User: The target is the ribonuclease VapC from Actinomycetes: MIYLDSSALVTLIAERTYAAELRHFLGLRPHRPQGTSTVGFVETVRALDRIGDFPSAMRTLTTEYTEVEVTARVRDRAARLPARVRTLDAIHIASAQVLGPALDCLVTYDKRLLEVARSVGLPAEAPGLA

The starting binder is a nanobody: EVQLQESGGGLVQAGGSLRLSCAASGSTFSIINMGWYRQAPGKQREVVAVITRRGRAYYVDSVKGRFTISRDNAKNTVYLQMNSLKPEDTAVYYCNVVTRGGTITEEWGKGTLVTVSS

Folding the sequences together gives this model.
Amino acid sequence: MIYLDSSALVTLIAERTYAAELRHFLGLRPHRPQGTSTVGFVETVRALDRIGDFPSAMRTLTTEYTEVEVTARVRDRAARLPARVRTLDAIHIASAQVLGPALDCLVTYDKRLLEVARSVGLPAEAPGLA
Amino acid sequence: EVQLQESGGGLVQAGGSLRLSCAASGSTFSIINMGWYRQAPGKQREVVAVITRRGRAYYVDSVKGRFTISRDNAKNTVYLQMNSLKPEDTAVYYCNVVTRGGTITEEWGKGTLVTVSS
């Protein structure tokens, strides 16, 4: 599974900086499922509503992306991450960690989340960002 | 735990056809993606075809137009119809499923040998 946080999903949907690089990266892996946390759906819709007019955002997300549920295992892992990690970022990290061998990579353009993901040994990508 | 039962491999002459089947069974899961990968001797395992829960299909270019993937969601079964088979299609074919239960997992079949003779 390719795990995308809200920054990656907003980049694709709102065509932000690096959207073309991200589409290319995903286009090399069309056979792999793409998804995010329960909180990733909420964050993405709320961010798109602040940016502009995206009337189909939730329907598009639930149609095209797999939900990684915030289970007790995700909750417990997220709670043990360092206190400096934001709560929602901790849920993203833990959600990717519980995927284990099913994780292809975590995709984010949030530099703090990218650094945390790499520090805990997750394969993490920000296509176009160096 | 998800268990995969593959069938339909064998020996066939070039230009012939085979149909692969893979049934997924077990407790409490939903299937996200189902598909087929293959590994020829001395080569890396490659994707052949994948079908999503909504029926969207992906094919590697070398099989496009010759192979057809389909799924029966009621039976949790994926099928690969292989037509116009070539010696280059000779490989062990592995069923692959991505499932959601307590978490998201990726499961692999034991493989079924397909041999295409000239």

Where does it sit?

Reply: It covers the target's P30–P33 loop, strand residues M1, T66 and E67, helical T63 and L99, and loop residue A102. Numbering is sequential along each chain, with no antibody scheme. However plausible, all structures and binding effects here are predictions, not measurements.

User: The first round edits CDR3 with I104L, T105A and E106D. I104 packs on target M1 and L99, T105 grazes target A102, and E106 salt-bridges target R32 and rests on A102. Tighter or looser binding?

Reply: Much looser, by prediction, with no reliable pose, so the start remains the best design so far. Aspartate keeps the charge but may be too short to reach target R32.

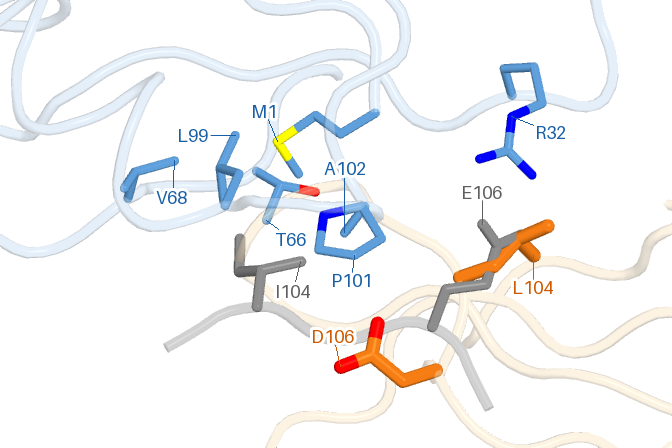
I104L and E106D overlaid on the earlier pose near target M1, R32 and L99, with old side chains gray, new ones orange and target residues blue. Here and below, any dashes link polar atoms that lie close in one sampled model; the text goes by what most predictions agree on, which may be fewer bonds.

User: Y58 in CDR2 lies against target P30 and H31, R100 in CDR3 hydrogen-bonds to target E67's backbone, and G101 has no steady partner. Are Y58S, R100L, G101R and I104V together favourable or unfavourable?

Reply: Strongly unfavourable in the prediction, and the pose is uncertain. Serine offers little packing surface and leucine's side chain cannot hydrogen-bond, but no single edit can be blamed.

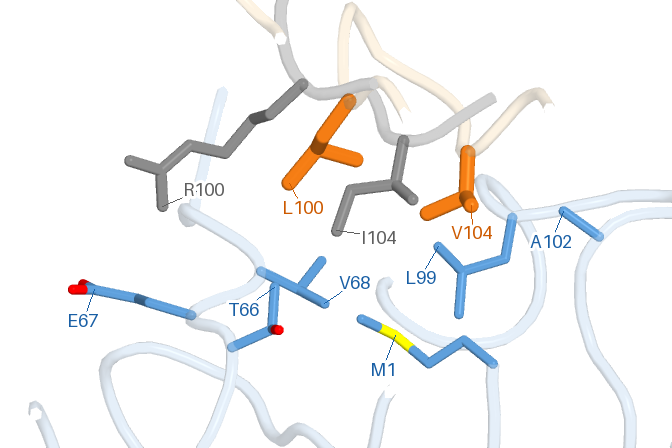
I104V and R100L near target M1, E67 and L99.

User: Binder N33 in CDR1 and V98 in CDR3 pack on target P33. G102 brushes target T71, and T103 brushes target R73, V98 and L99. Is combining N33L, V98I, G102D and T103G deleterious?

Reply: Yes, it is predicted to be severely deleterious, with no dependable pose. Moving a glycine could reshape CDR3, and leucine removes a polar group beside the target's loop.

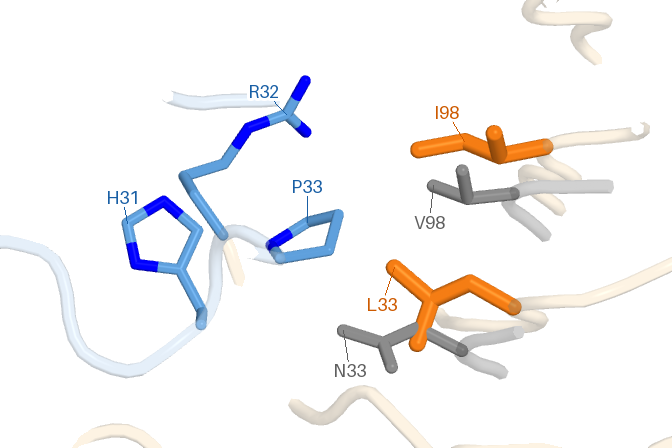
N33L and V98I beside target H31, R32 and P33.

User: Is the interaction likely to be reinforced by Y58R, N96H and R100T? Binder N96 only skims target R32, while the other two touch target P30, H31 and E67.

Reply: No, likely badly undermined, and no convincing pose emerges. Arginine at 58 may sit poorly near a target loop already carrying R29 and R32.

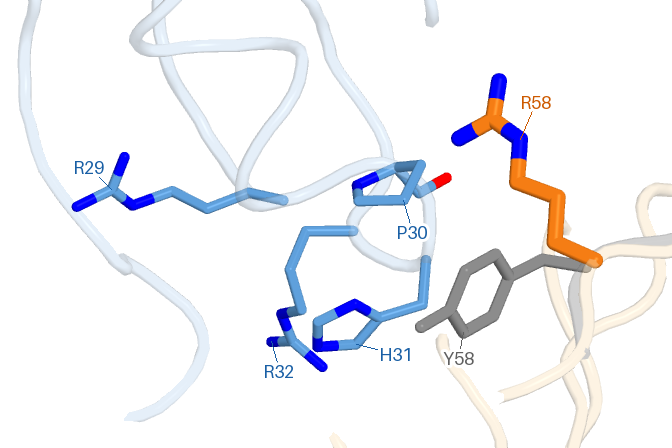
Y58R overlaid on the earlier pose beside target R29, P30, H31 and R32.

User: I32 in CDR1 packs on target P33 and T66, and R54 in CDR2 on target T63. Do I32Y, R54S, Y58K and R100K push affinity up or down?

Reply: Predicted affinity goes far down, and the binder's placement is unclear. Four contacting residues change at once, and retaining the positive charge at 100 is not enough to preserve the pose.

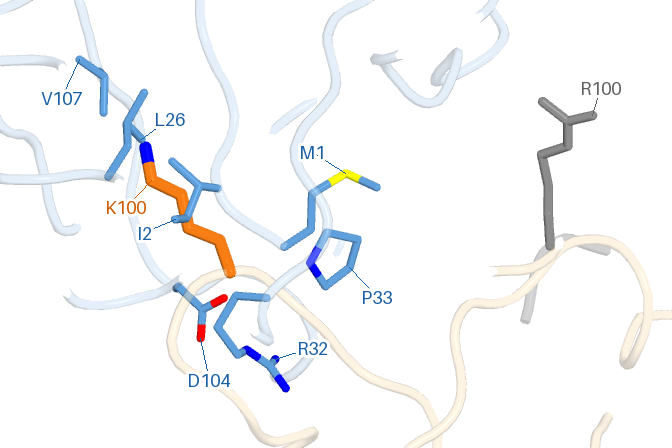
R100K overlaid on the earlier pose, with target M1, R32 and P33.

User: Would a variant with I104L and E106Y, replacing the partners of target M1, L99 and R32, lose grip?

Reply: Yes, its predicted grip loosens greatly, without a trustworthy pose. Tyrosine cannot form the salt bridge, though leucine's different branching could also matter.

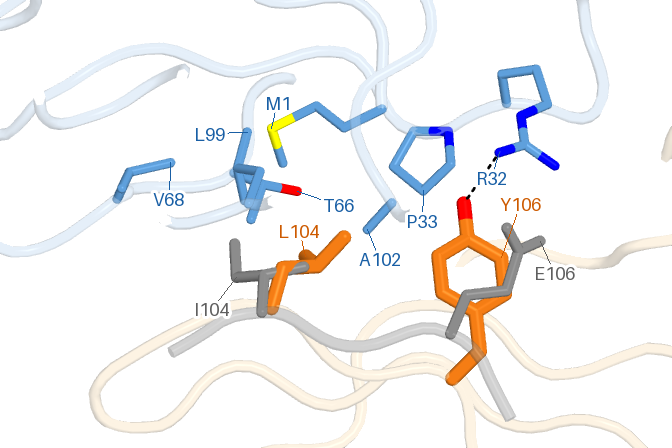
I104L and E106Y near target M1, R32 and L99.

User: Tighter or looser after I32G, N33V and I104V? The old residues pack on target P33, T66, M1 and L99.

Reply: Far looser, as modelled, with no settled pose. Glycine removes a packing side chain and valine removes the amide at 33, so the CDR1 edits alone might account for it.

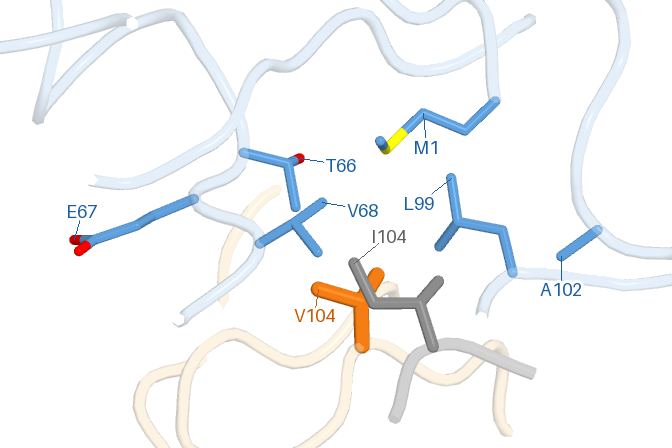
I104V near target M1, T66 and L99.

User: R56 in CDR2 lightly touches target E64. Is R56S favourable or unfavourable alongside I32L, Y58H and E106K, at the contacts with target P30–P33 and T66?

Reply: The prediction is very unfavourable, and the pose is unresolved. Lysine at 106 would face target R32 with a like charge, plausibly turning attraction into repulsion.

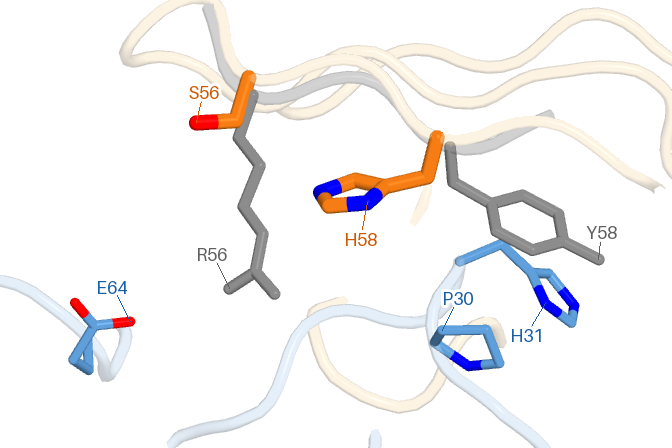
Y58H and R56S overlaid on the earlier pose near target P30, H31 and E64.

User: R53 in CDR2 skims target T62, T63, Y65 and T66. Is R53Q deleterious when paired with Y58N, which replaces the ring on target P30 and H31?

Reply: Yes, markedly so in the prediction, with no credible pose. Since R53 makes so little contact, the lost nonpolar surface at 58 seems the likelier cause.

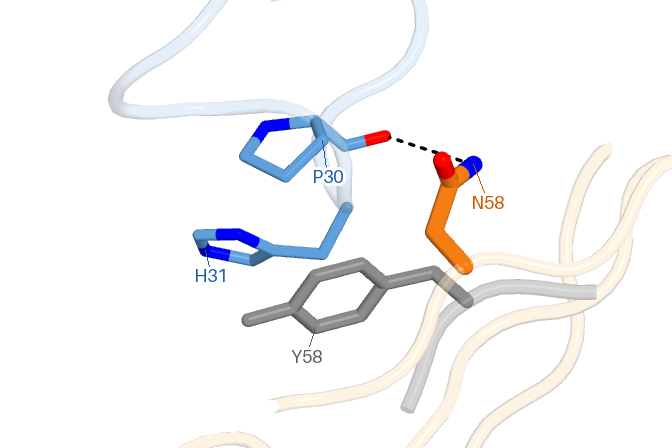
Y58N beside target P30 and H31.

User: Are N33I and R56N, at the contacts with target P33 and E64, likely to reinforce the interaction?

Reply: No, they likely undermine it heavily, leaving the pose in doubt. Leucine, valine and isoleucine at binder 33 have all appeared in poor variants. That suggests a polar group matters there, although none is tested alone.

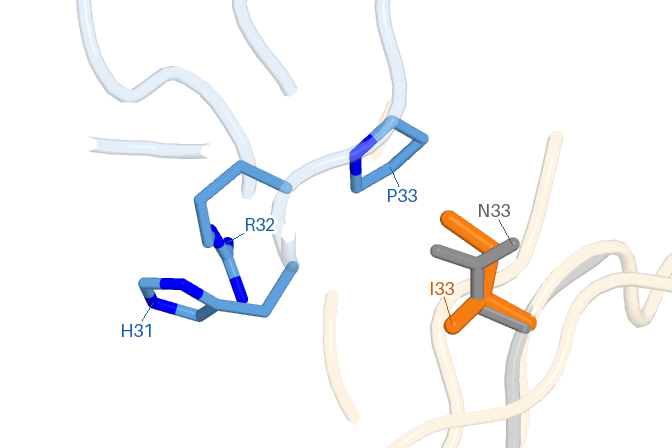
N33I overlaid on the earlier pose beside target H31, R32 and P33.

User: Do Y58D, R100G and G102S move affinity up or down? The old residues meet target P30, H31, E67 and, faintly, T71.

Reply: Sharply down, by prediction, with no reliable placement. Aspartate is a poor packing partner for proline, and glycine leaves no side chain to reach target E67.

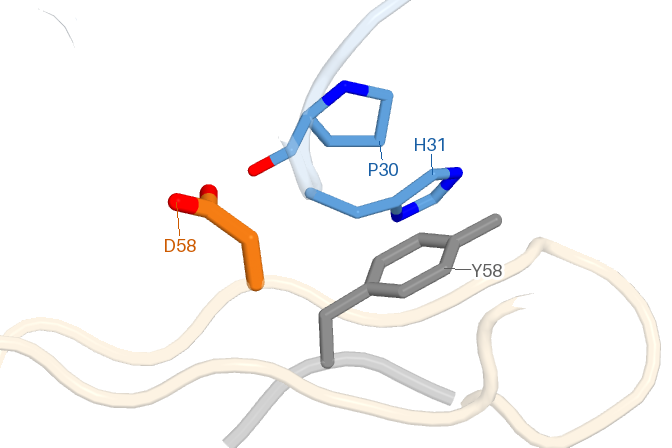
Y58D beside target P30 and H31.

User: With R54S and E106Y, replacing the residues against target T63 and R32, would the binder lose grip?

Reply: Yes, a great deal in the model, so the start is still the best design so far. Y106 hydrogen-bonds to target M1's backbone and packs on target R32, P33 and A102. Binder R56 gains a salt bridge to target E64, and I104 reaches target A102.

However, S54 has no steady contact, N33 leaves target P33, and target R32 loses both its salt bridge and its hydrogen bond from framework Y37. The new contacts apparently cannot make up for those losses.

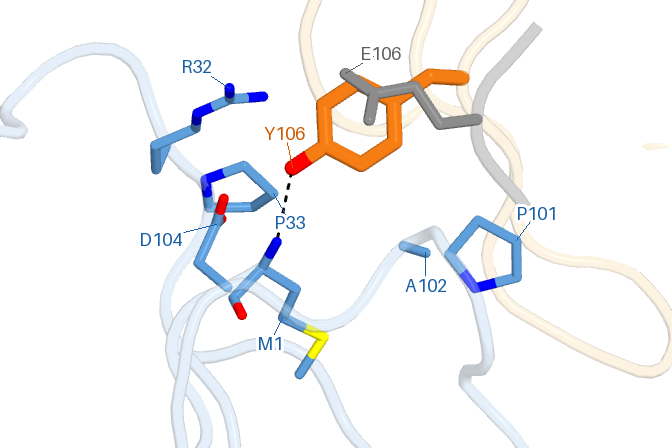
E106Y among target M1, R32, P33 and A102.

User: Tighter or looser with F29S, N33Q, V98I and R100N? Binder F29 has no steady contact, N33 and V98 pack on target P33, and R100 bonds to target E67's backbone.

Reply: Tighter, by prediction, and this becomes the best design so far. Q33 hydrogen-bonds to target H31's backbone, I98 still packs on target P33, and N100 keeps the bond to E67. S29 has no steady partner. Binder G102 gains a backbone-to-backbone hydrogen bond with target E69, and I104 gains target T66 as I32 loses it.

Glutamine's extra reach and a compact amide at 100 may suit these exposed backbone groups, but the four edits share the credit.

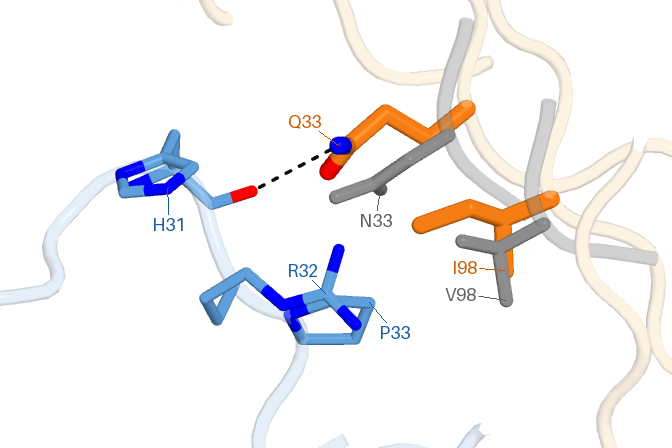
N33Q and V98I beside target H31, R32 and P33.

User: On that design, are R56H, T103L and E106I favourable or unfavourable? R56 grazes target E64, T103 grazes target V98 and L99, and E106 pairs with target R32.

Reply: Highly unfavourable, as computed, with no dependable pose, so they are dropped. Isoleucine cannot pair with arginine's charge, which fits the poor showing of every replacement for E106.

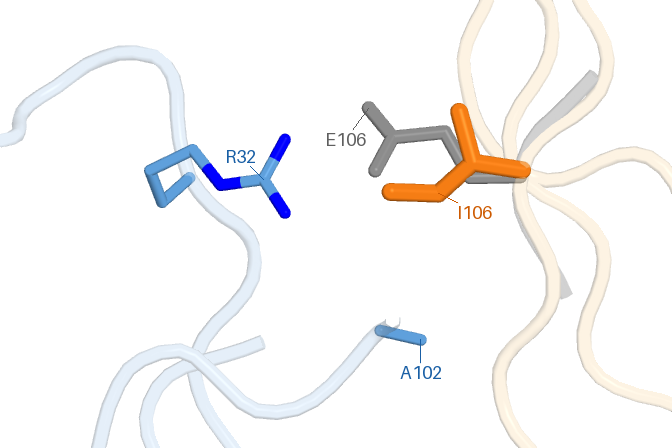
E106I overlaid on the earlier pose near target R32 and A102.

User: Neither G101 nor T105 in CDR3 steadily touches the target in the best design so far. Are G101R and T105Y deleterious?

Reply: No, they are predicted to be advantageous, and both carry forward. Neither new side chain makes a steady target contact, so the contacts do not explain the gain.

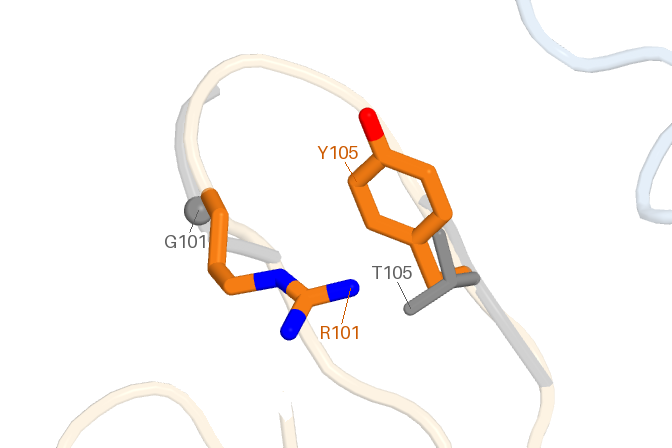
T105Y and G101R, with no target residue close enough to draw.

User: Are R53K, Y58I and I104V likely to reinforce the interaction? R53 now has no steady partner, Y58 packs on target P30 and H31, and I104 on target M1, T66 and L99.

Reply: Yes, likely reinforced, making this the best design so far. K53 remains without steady contact, I58 keeps target P30 but not H31, and V104 keeps target M1 and L99 but not T66. The reduced packing does not explain the improvement.

Still, isoleucine is nonpolar, unlike the earlier replacements at 58, which may suit the proline. I104V also appears in two poor variants, so its companions or the starting background probably matter there.

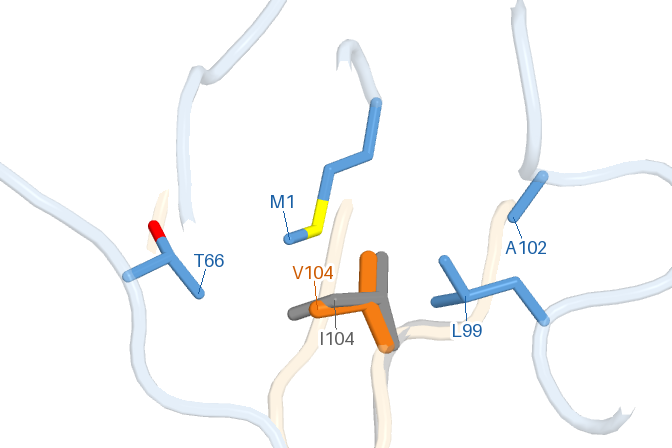
I104V near target M1, T66 and L99.

User: Do R54Q, G102D, V104I and Y105K push affinity up or down? R54 brushes target T63 and E64, G102 bonds to target E69's backbone, V104 packs on target M1 and L99, and Y105 grazes target A102.

Reply: Down, in the prediction, so they are not kept. Q54 only brushes target T63, and K105 has no steady contact. I104 adds packing on target A102, while T103 swaps packing on target V98 for a bond to its backbone.

D102 loses the bond to target E69 and merely skims T71, and Y37 loses its bond to target R32. Those losses may outweigh the gains, with aspartate perhaps straining the loop or repelling E69.

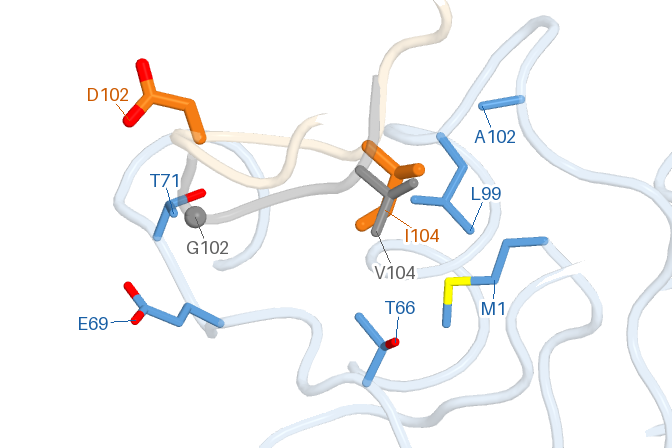
V104I and G102D near target M1, E69, T71 and L99.

User: Which design is best overall?

Reply: It carries F29S, N33Q, R53K, Y58I, V98I, R100N, G101R, I104V and T105Y. It has a confidently modelled interface and is predicted to bind far better than the start: EVQLQESGGGLVQAGGSLRLSCAASGSTSSIIQMGWYRQAPGKQREVVAVITKRGRAIYVDSVKGRFTISRDNAKNTVYLQMNSLKPEDTAVYYCNVITNRGTVYEEWGKGTLVTVSS

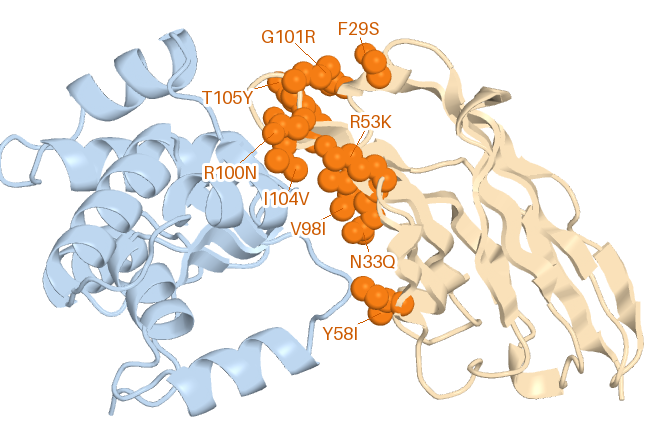
The final complex, with the target pale blue, the binder pale orange and side chains that differ from the start as orange spheres.

User: What does this target want from a binder?

Reply: The predictions favour glutamate at binder 106 and tyrosine at 37, both holding target R32. Around that arginine, they favour nonpolar packing: binder V47 and V50 on target H31, I58 on P30, and I98 on P33. Binder T103 and V104 cover the hydrophobic patch of target V98, L99 and M1.

They also favour hydrogen bonds to the target's backbone, from binder Q33 to H31, N100 to E67 and G102 to E69.

They disfavour replacing E106 or G102, aliphatic side chains at 33, and small polar or charged ones at 58. Because every round combines edits, these preferences are inferences from recurring patterns.